# Side-chain replacements in a minibinder against a DUF4286 family protein

The target was a DUF4286 family protein from Planctomycetota.

Target sequence: MPRVSYTVTATLPDQPTRLDFVRWLKQGHTDAVICGGAASVEIVVIEEPASPPMVQVRYVFPDRTAYDRYVQHFAPALRAEGLRMFGPEKGVSMSRHLGTIQ

Starting minibinder sequence: SSEEEAADEAAERLSPTFVEAGKKVLKRMRGESREQRRRMLRGFRYMFRLTYERMRENGGVSPEALKKFGDAMKDIFKEMEEVAEEGDEEEQ

Backbone model:
Amino acid sequence: MPRVSYTVTATLPDQPTRLDFVRWLKQGHTDAVICGGAASVEIVVIEEPASPPMVQVRYVFPDRTAYDRYVQHFAPALRAEGLRMFGPEKGVSMSRHLGTIQ
Amino acid sequence: SSEEEAADEAAERLSPTFVEAGKKVLKRMRGESREQRRRMLRGFRYMFRLTYERMRENGGVSPEALKKFGDAMKDIFKEMEEVAEEGDEEEQ
């Protein structure tokens, strides 16, 4: 089965919020996704375009089964935490893309 | 109340499910580098904390049910800590 790419793109309202988001990602959240089945993660601060402030979190899963298990068992708590800490009330929006690595 | 009973029952069901998840994580850890094993342990501790806090704050879960959940996870965490610290020296 092919590897799966799971990318979260966050749009933040300002640079201080972006810095807080990156710190939060590094202090356990992305480790929990690795624990949940991701093989790797990249946290990417988007520099071009420079506005709005954006971060991409790029995960690779070894196959679709690993991703599905993550979604079933780990994602609900992690997504709820993410919404609580960095939700629309904080001016943050997120989009997600799931793809098959060729 | 019936809401408190439902929350305690959900917590008791979550405990075995989280133990099973931990056993699967432990199995996966054994095939990884020490650096990745440490990341996975940090990640599982993070998941445990989120789950524990959710049970305490949102579910009305009794102190007894929370203690049972914590106790159920002790052996898993001990084994994960051992596996996370197994040296690269053993790979020589």

All structures were computed rather than measured, so every effect on binding should be read as a prediction.

## 1. R28M

The first candidate, R28M, gave a predicted loss of affinity relative to the starting design. Arg28, in the binder's first helix, had hydrogen-bonded to the backbone of target Ile34 and Cys35. Methionine has comparable reach but no side-chain donor, and it only grazed Cys35. The missing hydrogen bonds probably accounted for the loss.

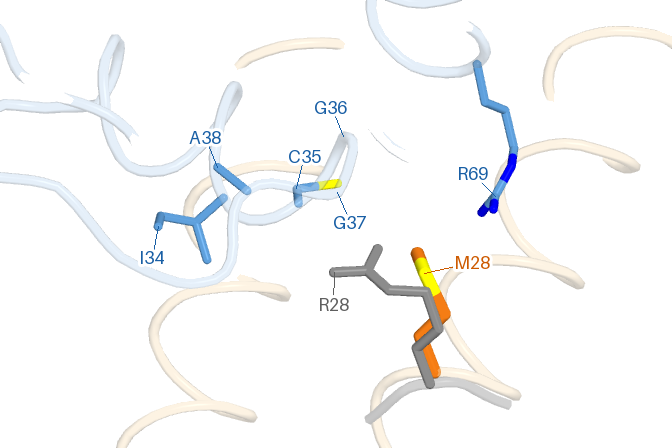
R28M near target Ile34, Cys35 and Arg69, with the old side chain in gray, the new one in orange and target residues in blue. These views use one predicted model apiece and draw its polar contacts as dashes; a bond that most other predictions lack is treated as absent in the text.

## 2. R28F

Predicted affinity fell with R28F. The ring made only glancing contact with target Arg69, and binder Tyr46 stopped packing against target Leu78. Like methionine, phenylalanine could not donate hydrogen bonds to the target backbone, suggesting that nonpolar bulk was a poor substitute here. The binder kept Arg28.

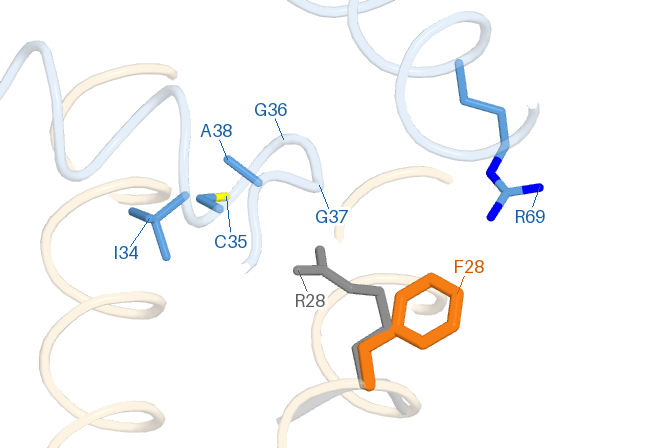
R28F beside target Ile34, Cys35 and Arg69.

## 3. L50K

L50K left predicted affinity essentially unchanged. Leu50, in the binder's second helix, had packed against target Glu81. Lysine offered a complementary charge but scarcely reached the glutamate and formed no salt bridge. Nearby, binder Tyr46 exchanged contact with target Leu78 for Gln27. Leucine was retained.

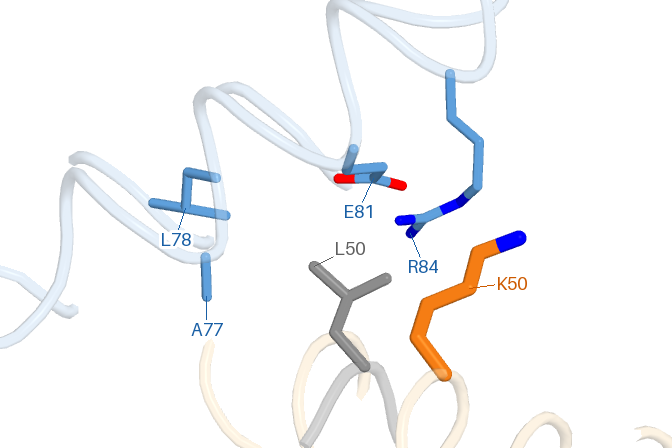
L50K with target Ala77, Leu78, Glu81 and Arg84.

## 4. T17V

T17V produced a predicted gain and became the best design so far. Thr17, in the binder's first helix, had made no lasting target contact, whereas valine packed against target His73 and Phe74. The pose shifted, bringing binder Leu14 onto His73 and binder Phe18 and Ala21 onto Phe74.

Valine resembles threonine in shape, with a methyl replacing the hydroxyl, and probably let this helix face settle against the aromatic rings. That apparently outweighed the loss of binder Arg28's hydrogen bond to target Cys35 and of binder Met47's packing against target Ala32 and Leu78.

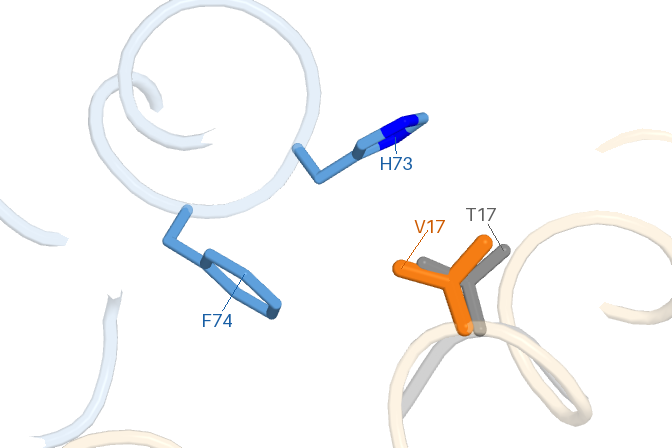
T17V near target His73 and Phe74, with the old binder superimposed on the new pose.

## 5. V25M

With V25M, predicted affinity fell below that of the T17V design. Both side chains packed against target Cys35 from the first helix, but the binder lost Arg28's hydrogen bond to target Ile34 and Met47's contact with target Gly36. The longer methionine may have disturbed its neighbors while finding no new partner. Valine stayed.

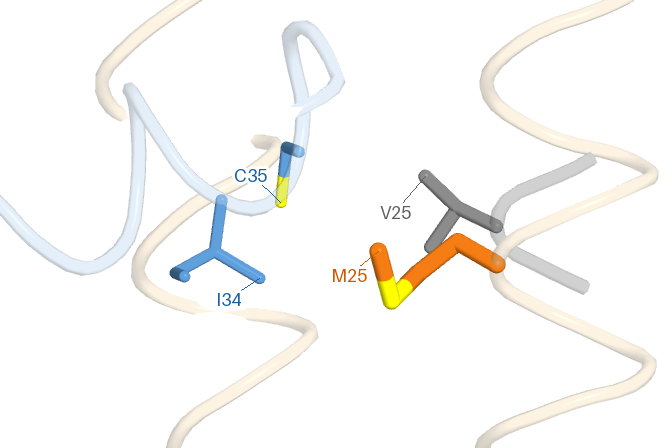
V25M beside target Ile34 and Cys35.

## 6. L14F/A21V/V25I/R28E

The first-helix combination L14F/A21V/V25I/R28E caused a large predicted loss and was discarded. Binder Val21 and Ile25 preserved packing against target Phe74 and Cys35, respectively, but binder Phe14 only brushed target His73, where leucine had packed. Binder Glu28 lost the hydrogen bond to target Ile34, and binder Arg39 lost its salt bridge to target Asp31. R28E was a plausible contributor, since a carboxylate cannot donate to a backbone carbonyl, but the effects were not separable.

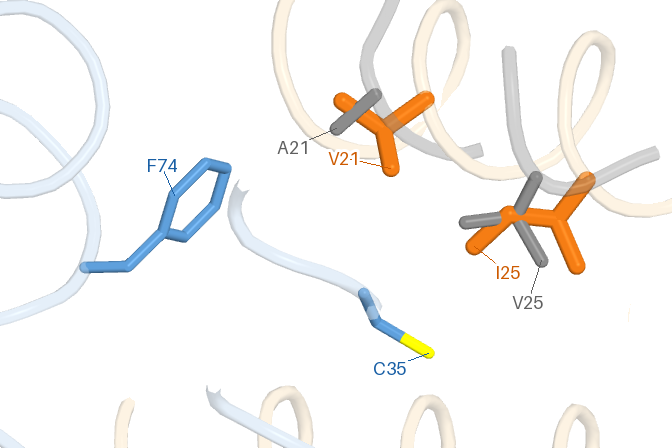
A21V and V25I with target Cys35 and Phe74.

## 7. K24R/R42E/Y46D/M47L

Predicted affinity fell steeply for K24R/R42E/Y46D/M47L, and no reliable pose emerged, so the candidate was dropped. Binder Arg42 had formed a salt bridge with target Asp31 and a hydrogen bond to the backbone of target Lys26. Binder Tyr46 had hydrogen-bonded to target Trp24 and Glu81. Acidic replacements at both positions might have been repelled by Asp31 and Glu81. K24R kept a positive charge where lysine had approached target Arg69, while M47L altered a side chain that had rested on target Cys35, Gly36 and Phe74.

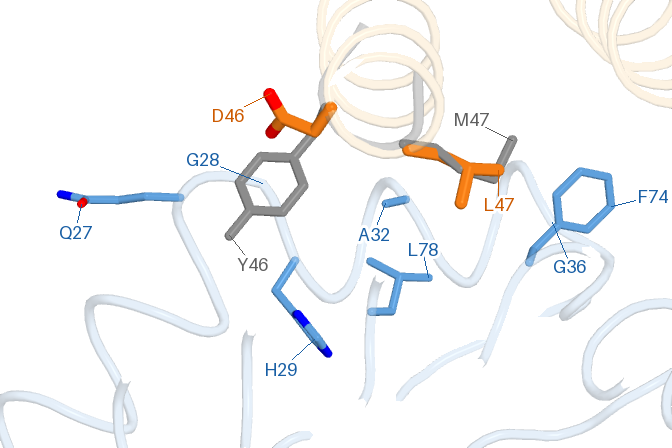
Y46D and M47L, superimposed on the earlier design's pose, near target Gly28, His29, Ala32, Phe74 and Leu78.

## 8. L14I/A21P/R28P/F44P

L14I/A21P/R28P/F44P brought a large predicted loss and was not kept. The original binder residues had contacted target His73, Phe74, Ile34 and Cys35, respectively, but the candidate could not be placed with confidence. Proline lacks the backbone amide hydrogen that sustains a helix, so introducing it into both interface helices probably disrupted the scaffold itself.

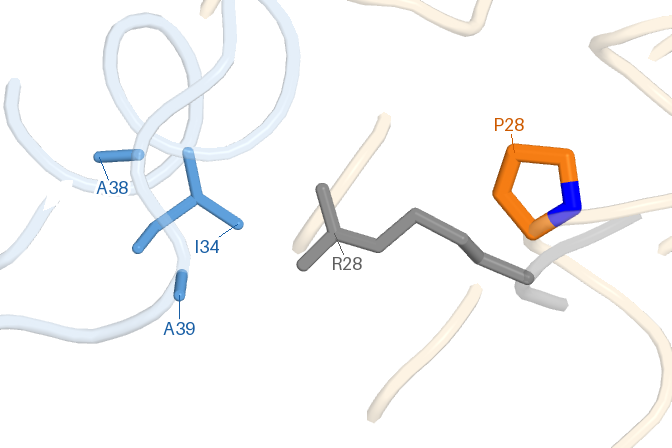
R28P, superimposed on the earlier design's pose, near target Ile34, Ala38 and Ala39.

## 9. A21K/R28L/G43Y/F44Y

For A21K/R28L/G43Y/F44Y, predicted affinity dropped sharply, and the binding pose was uncertain. Binder Gly43, in the second helix, had lightly touched target Gly28, Asp31, Ala32 and Cys35, so there may have been no room for tyrosine. The other replacements put a charge where the binder had met target Phe74, removed the donor to target Ile34 and added a hydroxyl to the ring that had packed against target Cys35. Any could have contributed, and none was carried forward.

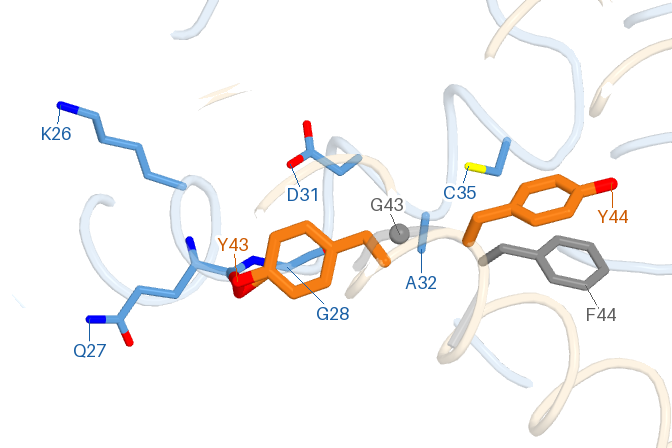
G43Y and F44Y with target Gly28, Asp31, Ala32 and Cys35.

## 10. R39W

The single replacement R39W gave a large predicted loss. Arg39, in the binder's second helix, had formed a salt bridge with target Asp31, which tryptophan only skimmed. A neutral, rigid ring probably suited this acidic site less well than a flexible cation, although the lost bridge may not have explained the whole decline. Arginine remained.

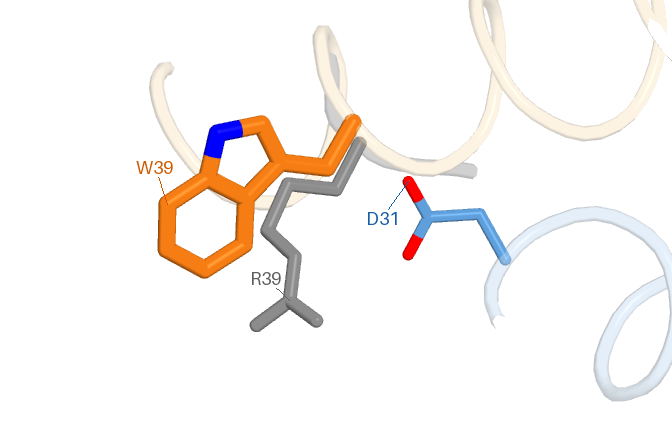
R39W beside target Asp31.

## 11. F18E/A21M/V25G/R54Q

Predicted affinity fell substantially with F18E/A21M/V25G/R54Q, which was set aside. Binder Glu18 lost contact with target Phe74, binder Met21 barely reached that ring, and binder Gly25 no longer met target Cys35. Binder Arg54 had packed against target Pro76 and Ala77, whereas the shorter glutamine only grazed Ala77 and Ala80. Although some contacts appeared elsewhere, this widespread thinning of the packing probably explained the result.

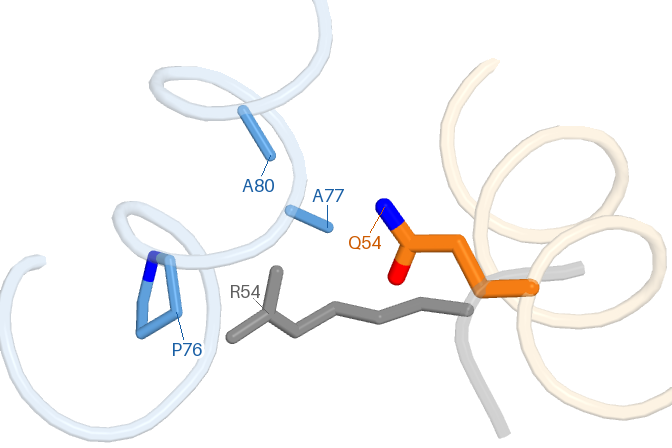
R54Q with target Pro76, Ala77 and Ala80.

## 12. M47K

M47K led to a predicted loss. Met47, in the binder's second helix, had packed against target Cys35, Gly36 and Phe74, of which lysine retained only Phe74. The pose shifted, and binder Leu14 and Val17 lost their packing around target His73. New hydrogen bonds from binder Arg28 and Gln36 to the target backbone did not compensate. A charge seemed ill suited to this largely nonpolar site, and methionine was kept.

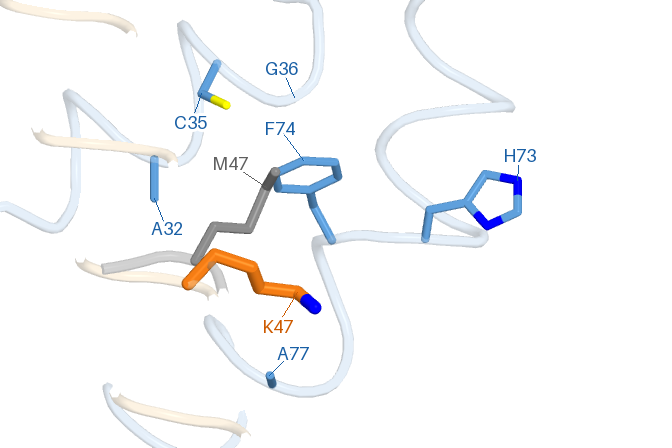
M47K near target Cys35, Gly36, His73 and Phe74.

## 13. A21W

A large predicted loss followed A21W. Tryptophan kept binder Ala21's contact with target Phe74 and added target Cys35. However, binder Val17 and Phe18 came away from Phe74, and binder Leu14 from target His73. In this setting, the indole seemed to make its own contacts at the expense of its neighbors, and it was not retained.

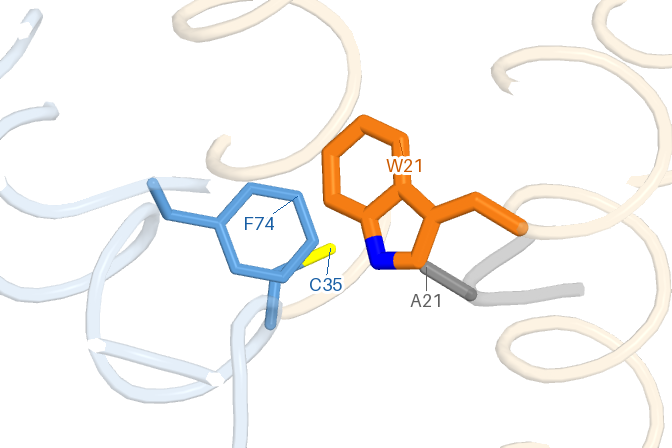
A21W with target Cys35 and Phe74.

## 14. R13E/F18M/A21Y/Y46L

Predicted affinity rose with R13E/F18M/A21Y/Y46L, making this candidate the best design so far. Binder Tyr21 extended alanine's contact with target Phe74 to Gly36 and Arg69. Binder Met18 still packed against Phe74, though binder Val17 no longer did, and binder Glu20 gained a salt bridge to Arg69. Binder position 13 had no stable target contact before or after.

Binder Leu46 kept tyrosine's packing against target Gly28 and Ala32 but gave up its other contacts, including the hydrogen bonds to target Trp24 and Glu81, which were therefore dispensable in this combination. Tyrosine is smaller than tryptophan, and the flexible Met18 may have helped accommodate it at position 21, but no replacement could be credited individually.

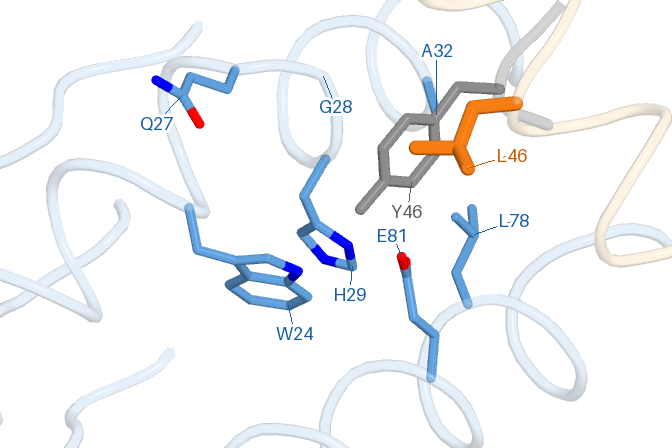
Y46L near target Trp24, Gly28, Ala32, Leu78 and Glu81.

## 15. K24A

K24A made no appreciable difference to predicted affinity against the new best design. Binder Lys24 had lain near the like charge of target Arg69, and alanine removed that pairing without making a contact of its own. Binder Arg28 gained a hydrogen bond to the backbone of target Ala38, while binder Arg39 lost its salt bridge to target Asp31. These changes may have offset one another, or each may have mattered little. Lysine stayed.

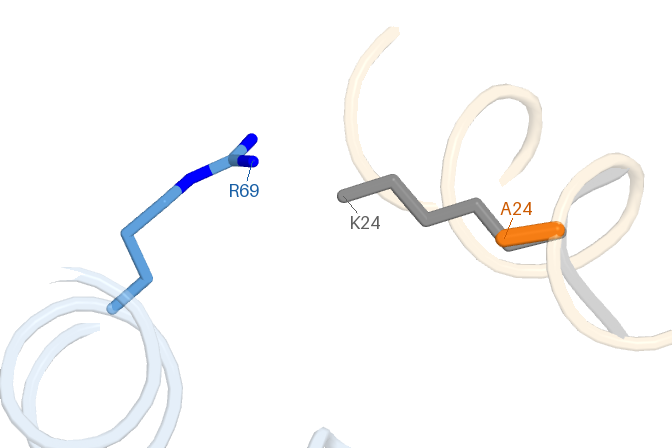
K24A beside target Arg69.

## 16. R56K

Predicted affinity held steady with R56K. Neither side chain at this position in the binder's second helix made persistent contact with the target. A neutral result was consistent with a charge-preserving replacement outside the interface, and it was not adopted.

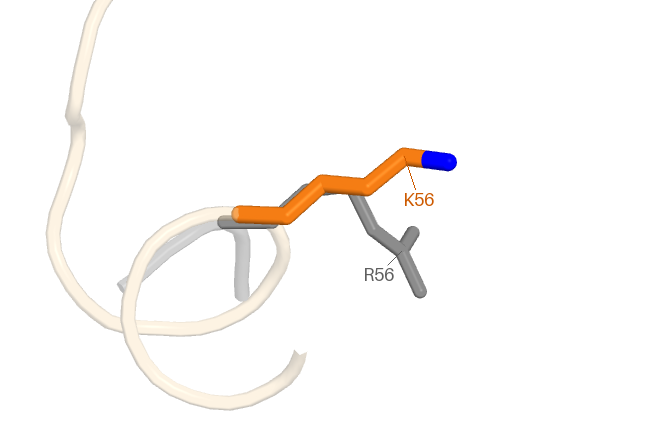
R56K, with no target residue close enough to be drawn.

## 17. M47G

M47G caused a steep fall in predicted affinity, so methionine was retained. Glycine lost the packing against target Cys35, Gly36 and Phe74 and only lightly touched target Ala32. Binder Leu46 and Leu50 also separated from target Ala32 and Leu78, respectively. Removing the side chain probably left a cavity and may have loosened the helix. Together with M47K, this suggested that the site needed nonpolar bulk.

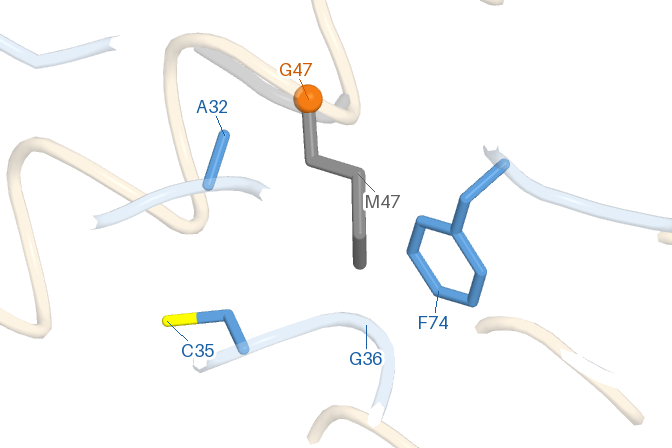
M47G with target Ala32, Cys35, Gly36 and Phe74.

## 18. L14Y/M18Q/M47F/L50M

L14Y/M18Q/M47F/L50M gave a large predicted loss and was discarded. Binder Tyr14 and Gln18 lost their predecessors' contacts with target His73 and Phe74. Binder Phe47 kept Phe74 but exchanged target Cys35 and Gly36 for Ala77, which binder Met50 also reached. The pose shifted, and although binder Tyr21 gained a hydrogen bond to His73, binder Val17 left that residue and binder Glu20 lost its salt bridge to target Arg69. Poorer packing along the first helix was a plausible cause, though individual contributions remained unresolved.

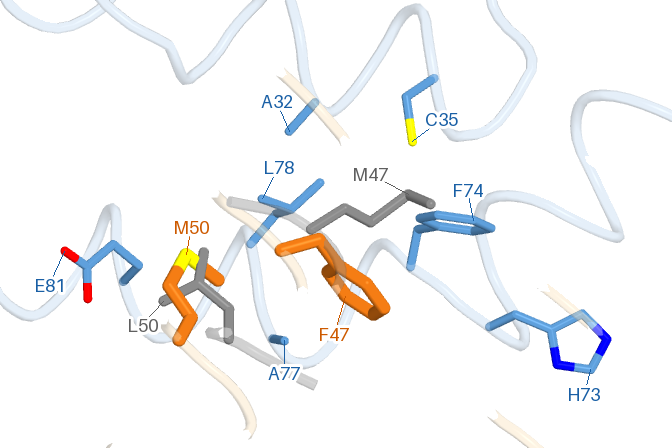
L50M and M47F near target Cys35, Phe74, Ala77, Leu78 and Glu81.

## The resulting design and the target's preferences

The best design overall was candidate 14, carrying R13E/T17V/F18M/A21Y/Y46L. It had a confidently modeled interface and higher predicted affinity than the starting design.

Final sequence: SSEEEAADEAAEELSPVMVEYGKKVLKRMRGESREQRRRMLRGFRLMFRLTYERMRENGGVSPEALKKFGDAMKDIFKEMEEVAEEGDEEEQ

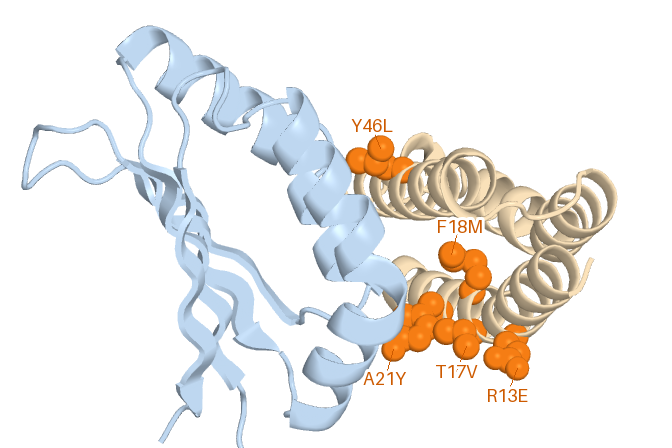
The final complex, with the target in pale blue, the binder in pale orange and side chains that differ from the start as orange spheres.

The predictions favored a well-fitted, mostly nonpolar surface against target Cys35, Gly36, His73 and Phe74. Single replacements supported valine at binder positions 17 and 25 and methionine at 47. Binder Leu14, Met18, Tyr21 and Phe44 completed this surface, and Leu46 covered target Gly28 and Ala32, although these choices were supported only in combination.

Around that surface, the predictions favored arginine at binder position 28, donating to the target backbone at Ile34, and at 39, facing target Asp31. The final model also paired binder Arg42 with Asp31 and binder Glu20 with target Arg69, while binder Arg54 lay against target Pro76 and Ala77. Binder positions 24, 50 and 56 each tolerated the single replacement tested.

The predictions argued against nonpolar residues at binder position 28, methionine at 25, tryptophan at 21 or 39, and lysine or glycine at 47. Less directly, they discouraged helical prolines, acidic residues facing target Asp31 or Glu81, polar residues at binder position 18 and bulk at 43. Overall, they favored side chains that added contacts while leaving most of the neighboring packing in place.